# Minibinder design review: a Cryptococcaceae GAF domain

A valine in one of the target's loops sat at the centre of this site, offering its side chain for hydrophobic packing and its backbone for hydrogen bonds. The target was a GAF domain-containing protein from Cryptococcaceae, and the binder was a helical miniprotein of 82 residues. Every structure and outcome here came from computation, and none from an assay.

Target sequence: MTVPNTRIIKPLISGDNAPGFEELVEKASRTFGFLNLTILAWRAERGSLVRIYSTHPADYPVGGEKVMPPEAEWLQTVIIGQRPHTLWTADEIKRYYNDANEILAMGAGALLCVPVISEGKTLGALNFINKGYTEKDLKAMQELAPRAVASFEQLREEMDVHKETPVQG

Starting binder: SLYKIAMDKFDSLPEEAQERIKAPYEEYLRINKYHGNAEEAFVSALLYLAFAEAEGESELDPVVREFVEWFKRAYAEFERSR

The two are predicted to dock like this:
């Protein structure tokens, strides 16, 4: 494999939550609640996810980069398919997640994930963990997700600052 | 599936090789807190190692490097058959 000539943009987020999500997180707390909330940014050019917000950074740190396998169920559902990924019970969580014991230890009984979409493109996803969720909660999560778009676009502009811009043709 | 292809190869290796490959895989999971199922996490780690070596020199254990190089070829074949 040869090294690409294109410049690689590294994640700008390290250690601290990305700004601009506080109001969204507060609304999620009031509307359906959560034991844990994380936000992932999708980097289409690398096929990867970066955690940009975490309510529990000791367990789910901000930063890093997770390269997604093309066959990953979560990727195909959320990023590609633009649909929620839903684990409605502790048994489903246990069967699905590599680190299920840690998730279950916080009291988790449901883990729901909704995509954040702008102009047909997936910008990232919102992940919610609680003791349980209902279909009404999922609808509220889907209605909440568009509020994240502006903050994702702001973050992406900052990440793109190191990219060379092609000469206008 | 790409996971099955990678796992079948991994399972065919001597235990010593398996242990040496597991070290960087487990470090990747610890650092990045990958929360997919075990199949996805394994493939994710292999893709990460292939990219990291290509982007900037990392001193991969020779056994790990050999496995990653095999995986890159298997990935290319998988992509052609899709």

At the start, binder Leu47, Tyr48 and Phe51 surrounded that valine, target Val67, while binder Tyr28 and Ser44 hydrogen-bonded to its backbone. Each mutant was built on and compared with the baseline, meaning the best design up to that point.

## Helix 3 and the C-terminus

A54F replaced a helix 3 alanine that had no consistent contact with the target. The predicted affinity about equalled that of the baseline, which was kept. The phenylalanine found no lasting partner either, which probably explains the indifference, although binder Lys33 now touched target Asp59.

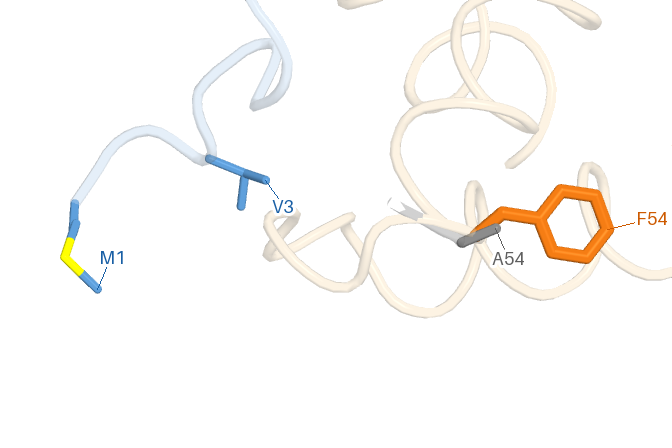
A54F, with the old side chain in gray, the new one in orange, and target Met1 and Val3 in blue. The close-ups each come from a single predicted structure, whose polar contacts are dashed; the text counts only contacts that most of the models share.

S44T added a methyl group to binder Ser44, which bonded to the backbone of target Val67 and lay against Pro69. The mutation was predicted to weaken affinity and was dropped. The mutant could not be placed on the target with confidence. A branched side chain may fit poorly so close to the target's backbone.

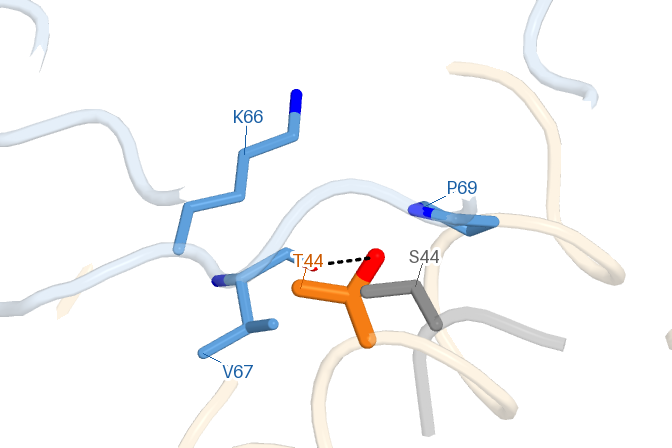
S44T beside target Lys66, Val67 and Pro69.

R82Y changed the binder's last residue, an arginine that only grazed target Pro70. In predicted binding, this was a regression from the baseline. No reliable pose emerged, and so faint an original contact does not explain the loss.

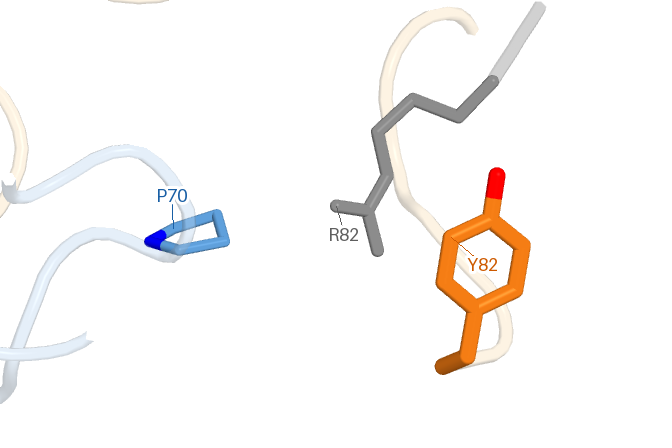
R82Y, overlaid on the earlier design's pose, near target Pro70.

Y48W enlarged the ring of binder Tyr48, which rested on target Val67. After this mutation, the binder was expected to bind about as before, and tyrosine stayed. Tryptophan kept the Val67 contact and reached target Ile9, but binder Tyr28 lost its hydrogen bond to the Val67 backbone. The gain and loss may have cancelled.

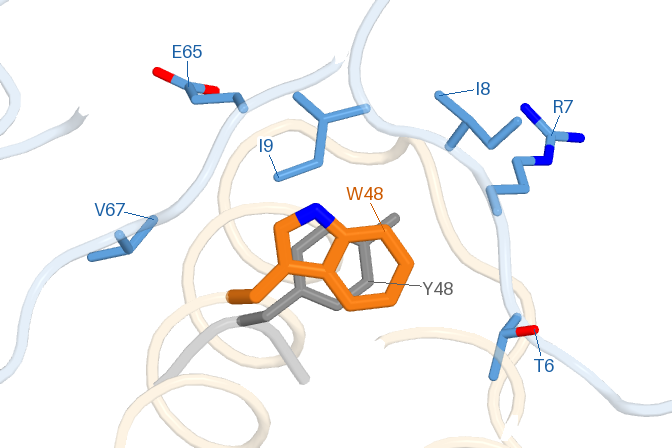
Y48W among target Ile8, Ile9, Glu65 and Val67.

F51I exchanged binder Phe51, also against target Val67, for a smaller, branched side chain. The predicted affinity far exceeded that of the baseline, and the mutation was carried forward. Ile51 still met Val67, while binder Lys33 gained a contact with target Tyr60 and binder Glu57 approached the like-charged target Glu65. These contacts hardly account for so large a gain, though isoleucine may fit beside the valine more easily than a bulky ring.

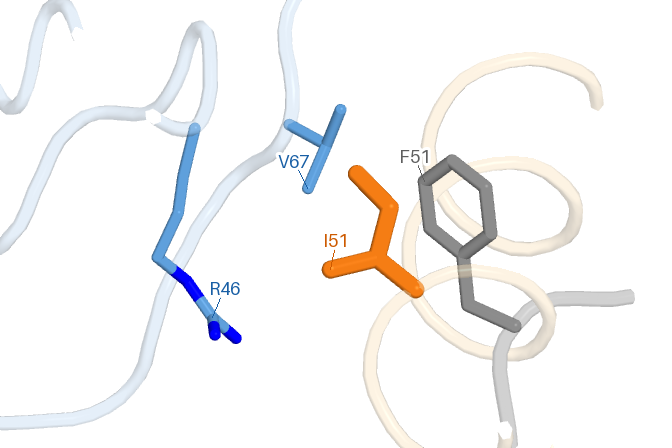
F51I with target Arg46 and Val67.

## The loop between helices 2 and 3, and the aromatic contacts

G36I/N37P/F78W altered two loop residues and one in helix 4. Binder Gly36 and Asn37 had made backbone hydrogen bonds with target Asn98 and Tyr96, respectively, and binder Phe78 had brushed target Glu71. The combination greatly improved predicted affinity and became the baseline.

Side-chain packing replaced those bonds: Ile36 lay on target Lys66, and Pro37 on target Tyr96 and Tyr97. Trp78 covered target Pro70 and Glu71. Binder Lys33 and Tyr34 gained hydrogen bonds to target Arg51, although Lys33 gave up target Tyr60 and a salt bridge to Glu102. A stiffer, more hydrophobic loop plausibly helped, but this mutant alone could not apportion the credit.

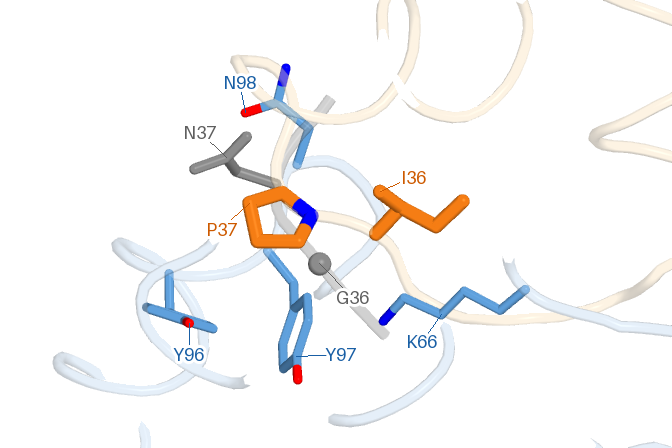
G36I and N37P against target Lys66, Tyr96, Tyr97 and Asn98.

N32H/H35P/I36G changed the same loop. Binder Asn32 had touched target Gly64 and bonded to the Glu65 backbone, and binder Ile36 had covered target Lys66. Binder His35 had nestled among target Tyr60, Tyr97, Asp99 and Ile103, hydrogen-bonding to Tyr60, Asp99 and, through its backbone, Lys66. Computed binding showed a large regression from the baseline.

His32 preserved the asparagine's contacts, and Gly36 traded Lys66 for a backbone bond to target Asn98. Pro35 retained much of the packing but no hydrogen bonds, as suits a residue with no donor. Those missing bonds and the lost isoleucine could both have contributed.

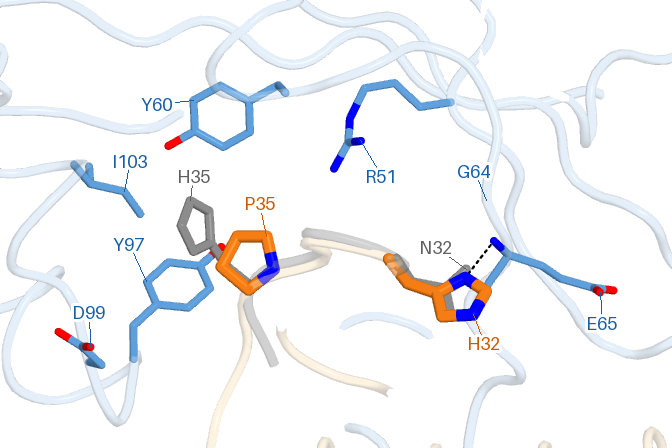
H35P and N32H with target Tyr60, Gly64, Glu65, Tyr97, Asp99 and Ile103.

P37M put a flexible chain in place of the binder proline that leaned on target Tyr96 and Tyr97. The mutant was expected to bind more loosely, so proline stayed. Methionine reached only Tyr96, suggesting that the compact ring served better to engage both tyrosines and hold the loop's shape.

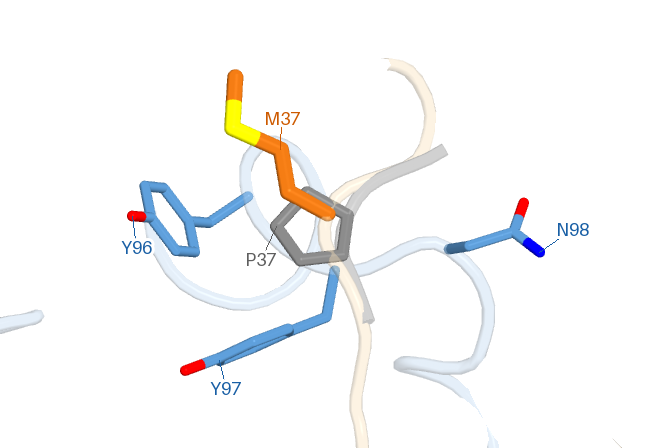
P37M beside target Tyr96, Tyr97 and Asn98.

Y48M removed the ring of binder Tyr48, which by now lay across target Glu65 and Val67. The modelled affinity trailed the baseline's by a wide margin. Methionine touched the same two residues, but target Arg46 lost its contacts with binder Ile51 and Glu57 and paired with binder Glu55 instead. Since tryptophan had been tolerated earlier, a broad aromatic face probably supports this part of the interface.

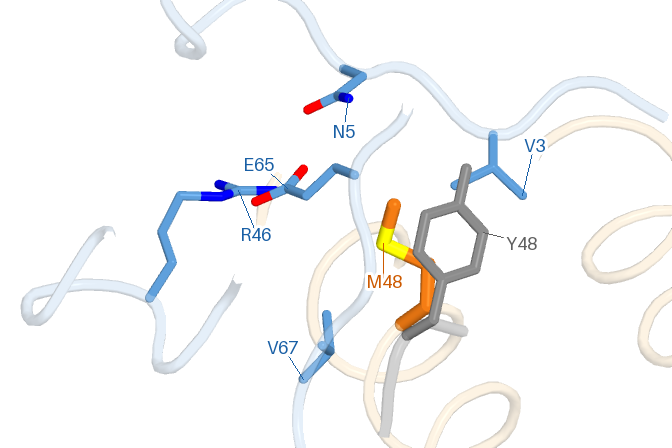
Y48M with target Arg46, Glu65 and Val67.

Y34H shortened binder Tyr34, which hydrogen-bonded to the backbones of target Arg51 and Gly63 and pressed against Arg51, Gly64, Glu65 and Lys66. The change sharply weakened predicted affinity. Histidine only skimmed Arg51 and Lys66, and neighbouring binder Lys33 lost its hold on target Arg51 and Pro61. The smaller ring apparently could neither fill the space nor reach the backbone groups that the tyrosine had bonded.

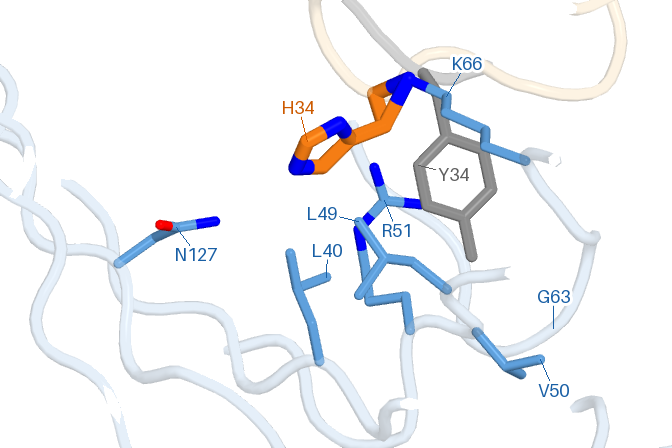
Y34H among target Leu49, Val50, Arg51, Gly63 and Lys66.

## The binder's N-terminus

S1Y placed an aromatic ring at binder Ser1, which had made only glancing contact with target Glu71. Predicted binding was a step back from the baseline. Tyrosine engaged Glu71 just as faintly, so the contacts offered no explanation.

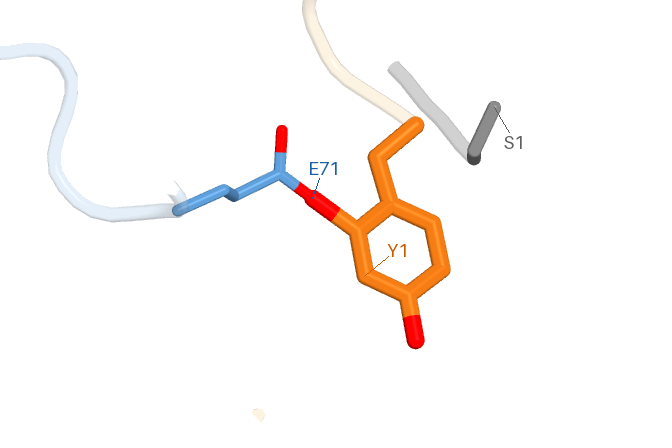
S1Y near target Glu71.

## Around target Lys66

I36G, this time alone, removed the binder side chain that lay on target Lys66. Afterward, the binder was expected to bind far more loosely. Glycine made marginal contact with target Tyr96, Tyr97 and Asn98, the pose shifted, and binder Tyr34 lost its bonds to target Arg51 and Gly63. This isolated Ile36 as an important residue in the baseline, probably because it both packed against the lysine and held the loop in register.

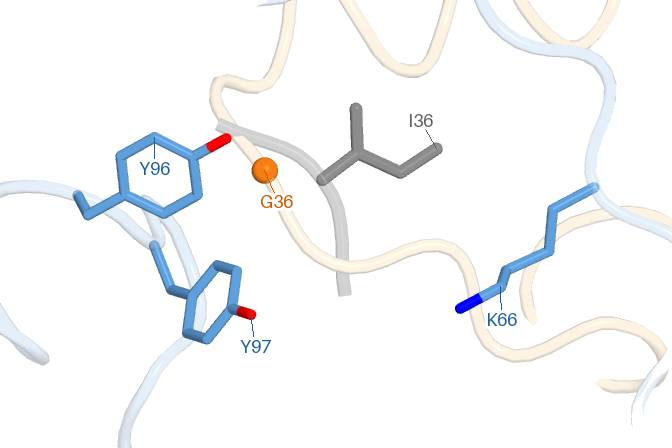
I36G with target Lys66, Tyr96 and Tyr97.

Y34M/I36G/W78F replaced the binder tyrosine bonded to target Arg51 and Gly63, the isoleucine on target Lys66, and the tryptophan over target Pro70 and Glu71. The computed affinity fell far short of the baseline's. Met34 contacted target Val50, Arg51, Glu65 and Lys66 without hydrogen bonds, Gly36 bonded to the target Asn98 backbone, and Phe78 scarcely reached Glu71. Given its effect alone, I36G might explain much of the loss, leaving the cost of the other two uncertain.

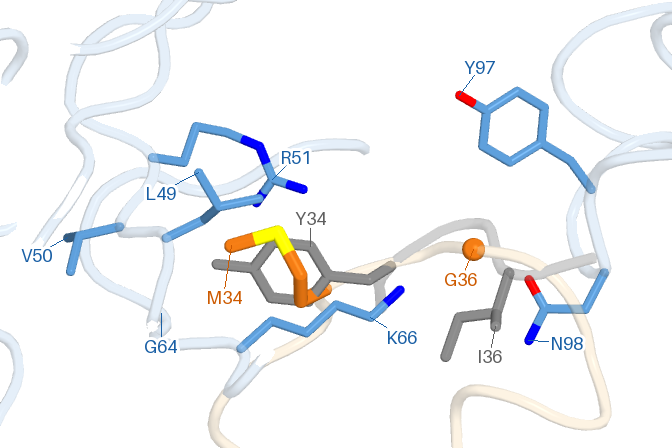
Y34M and I36G among target Val50, Arg51, Lys66 and Asn98.

## The helical face toward target Val67, Pro69 and Arg46

Y28L/V43A/L47G trimmed three binder residues. Tyr28 had bonded to the backbone of target Val67, Val43 had rested on target Pro69, and Leu47 had packed against Val67. Together, the mutations were predicted to weaken affinity severely. No dependable pose remained to inspect. Removing a hydroxyl and so much hydrophobic surface probably undermined the centre of the interface, though no single mutation could be blamed.

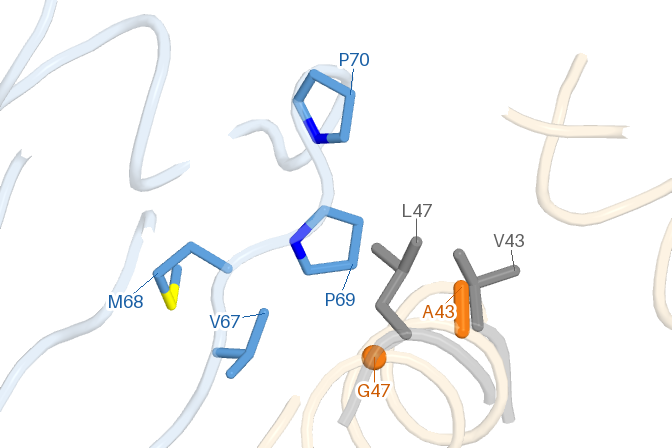
L47G and V43A facing target Val67, Met68, Pro69 and Pro70.

E55W substituted a large ring for binder Glu55, which lightly touched target Arg46. The result was a steep regression in predicted binding, and the mutant's placement was uncertain. Added bulk or a lost negative charge near the arginine may have mattered, but the slight original contact does not account for the size of the effect.

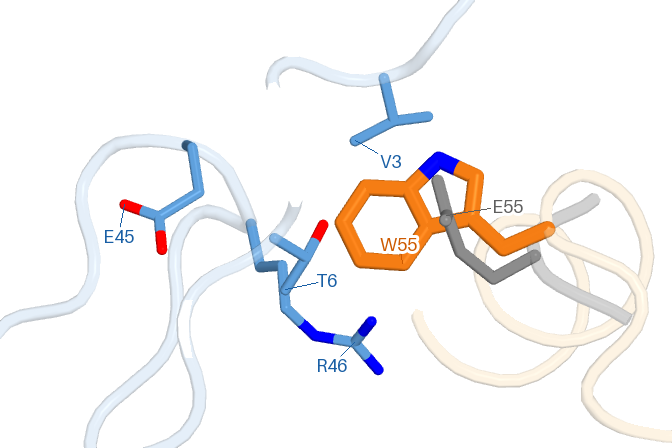
E55W, overlaid on the earlier design's pose, with target Val3, Thr6, Glu45 and Arg46.

A38Y/S44L/I51D ran along helix 3. Binder Ala38 had touched target Asn98, Ser44 had engaged target Val67 and Pro69, and Ile51 had packed against target Arg46 and Val67. With these mutations, the binder was expected to hold the target far more weakly. No trustworthy complex was obtained. Crowding at the two small positions and a charge beside the valine were all plausible causes, and they could not be separated.

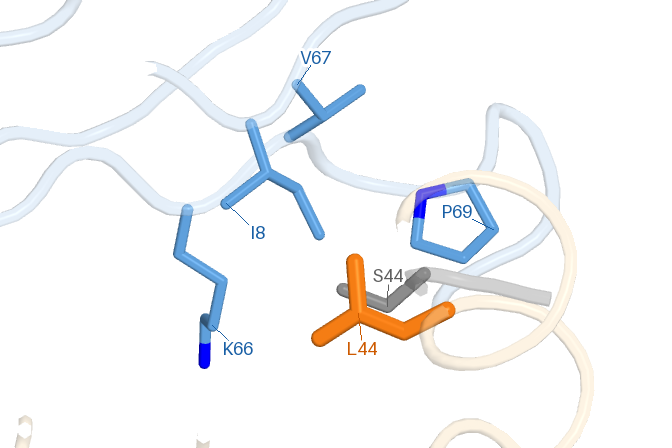
S44L with target Ile8, Lys66, Val67 and Pro69.

## Helix 2, the adjoining loop and the target's N-terminal segment

P24A replaced a proline in binder helix 2 that had no persistent target contact. The predicted affinity exceeded that of the baseline, and the mutant took its place. Ala24 settled against target Thr6, and binder Ile31 gained a contact with target Ile8. Proline interrupts helical hydrogen bonding, so alanine may have allowed a more regular helix to meet this segment.

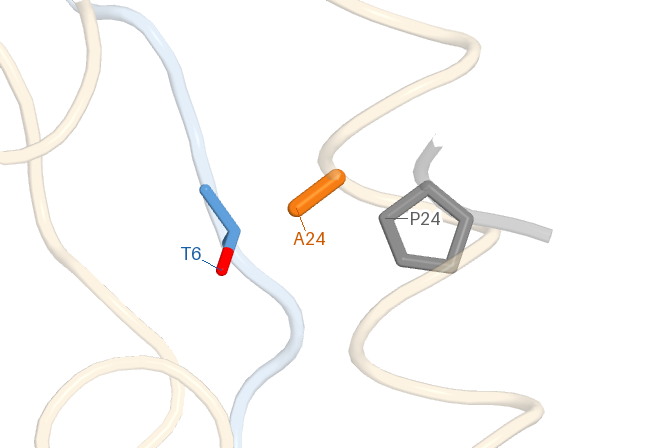
P24A beside target Thr6.

I31L/Y34W/P62F changed binder Ile31, which lay on target Ile8; Tyr34, which bonded to the backbones of target Arg51 and Gly63; and Pro62, which just reached target Pro4. The set lowered predicted affinity and was not kept.

Leu31 still met Ile8, and Phe62 had no stable partner. Trp34 spread onto target Leu40, Leu49 and Val50 but made neither of the tyrosine's hydrogen bonds, and binder Tyr28 lost its bond to target Val67. Wider packing may not have repaid the lost bonds, although the tryptophan was never tested alone.

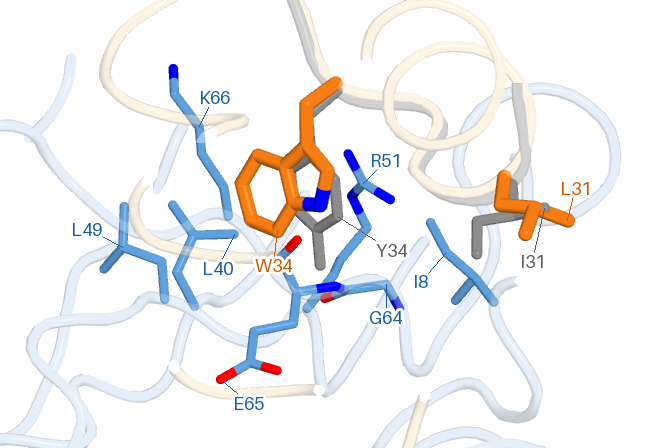
Y34W and I31L among target Ile8, Leu40, Leu49, Arg51 and Lys66.

## The whole interface

The best design carried P24A/G36I/N37P/F51I/F78W. Its predicted binding was far better than that of the starting binder, and its interface was modelled with confidence.

Final binder: SLYKIAMDKFDSLPEEAQERIKAAYEEYLRINKYHIPAEEAFVSALLYLAIAEAEGESELDPVVREFVEWFKRAYAEWERSR

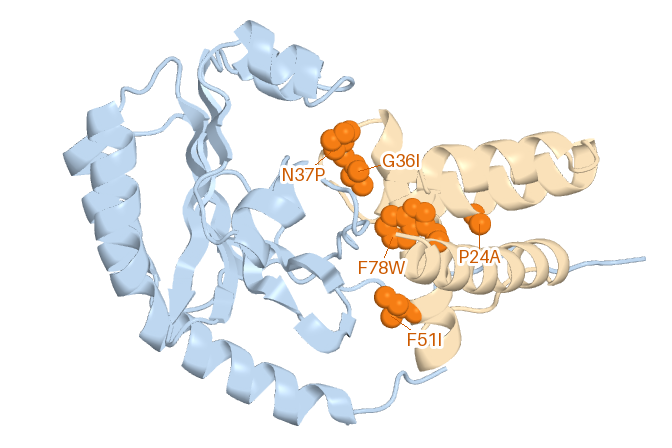
The final complex, with the target in pale blue, the binder in pale orange, and side chains that differ from the start as orange spheres.

The predictions favored a closely fitted hydrophobic surface around target Val67 and Pro69. On the binder, that meant isoleucine over phenylalanine at 51, an aromatic ring at 48, and a small serine at 44 to bond with the target's backbone. Binder Tyr28, Val43 and Leu47 completed this surface, though they were tested only as a group.

In the binder's loop, the predictions favored Tyr34 for its bonds to the backbone of target Arg51 and Gly63, Ile36 against target Lys66, and Pro37 against target Tyr96 and Tyr97. Binder His35 beside target Tyr60 and binder Trp78 over target Pro70 and Glu71 also looked worth keeping, on the evidence of combined mutants. In helix 2, alanine was preferred to proline at 24, facing target Thr6.

The changes to avoid, by the same predictions, were glycine at binder position 36, methionine at 37 or 48, extra bulk at 44, and replacements at 34 that gave up the tyrosine's hydrogen bonds. Aromatic rings at the peripheral positions 1, 54, 55 and 82 brought either no predicted benefit or a loss.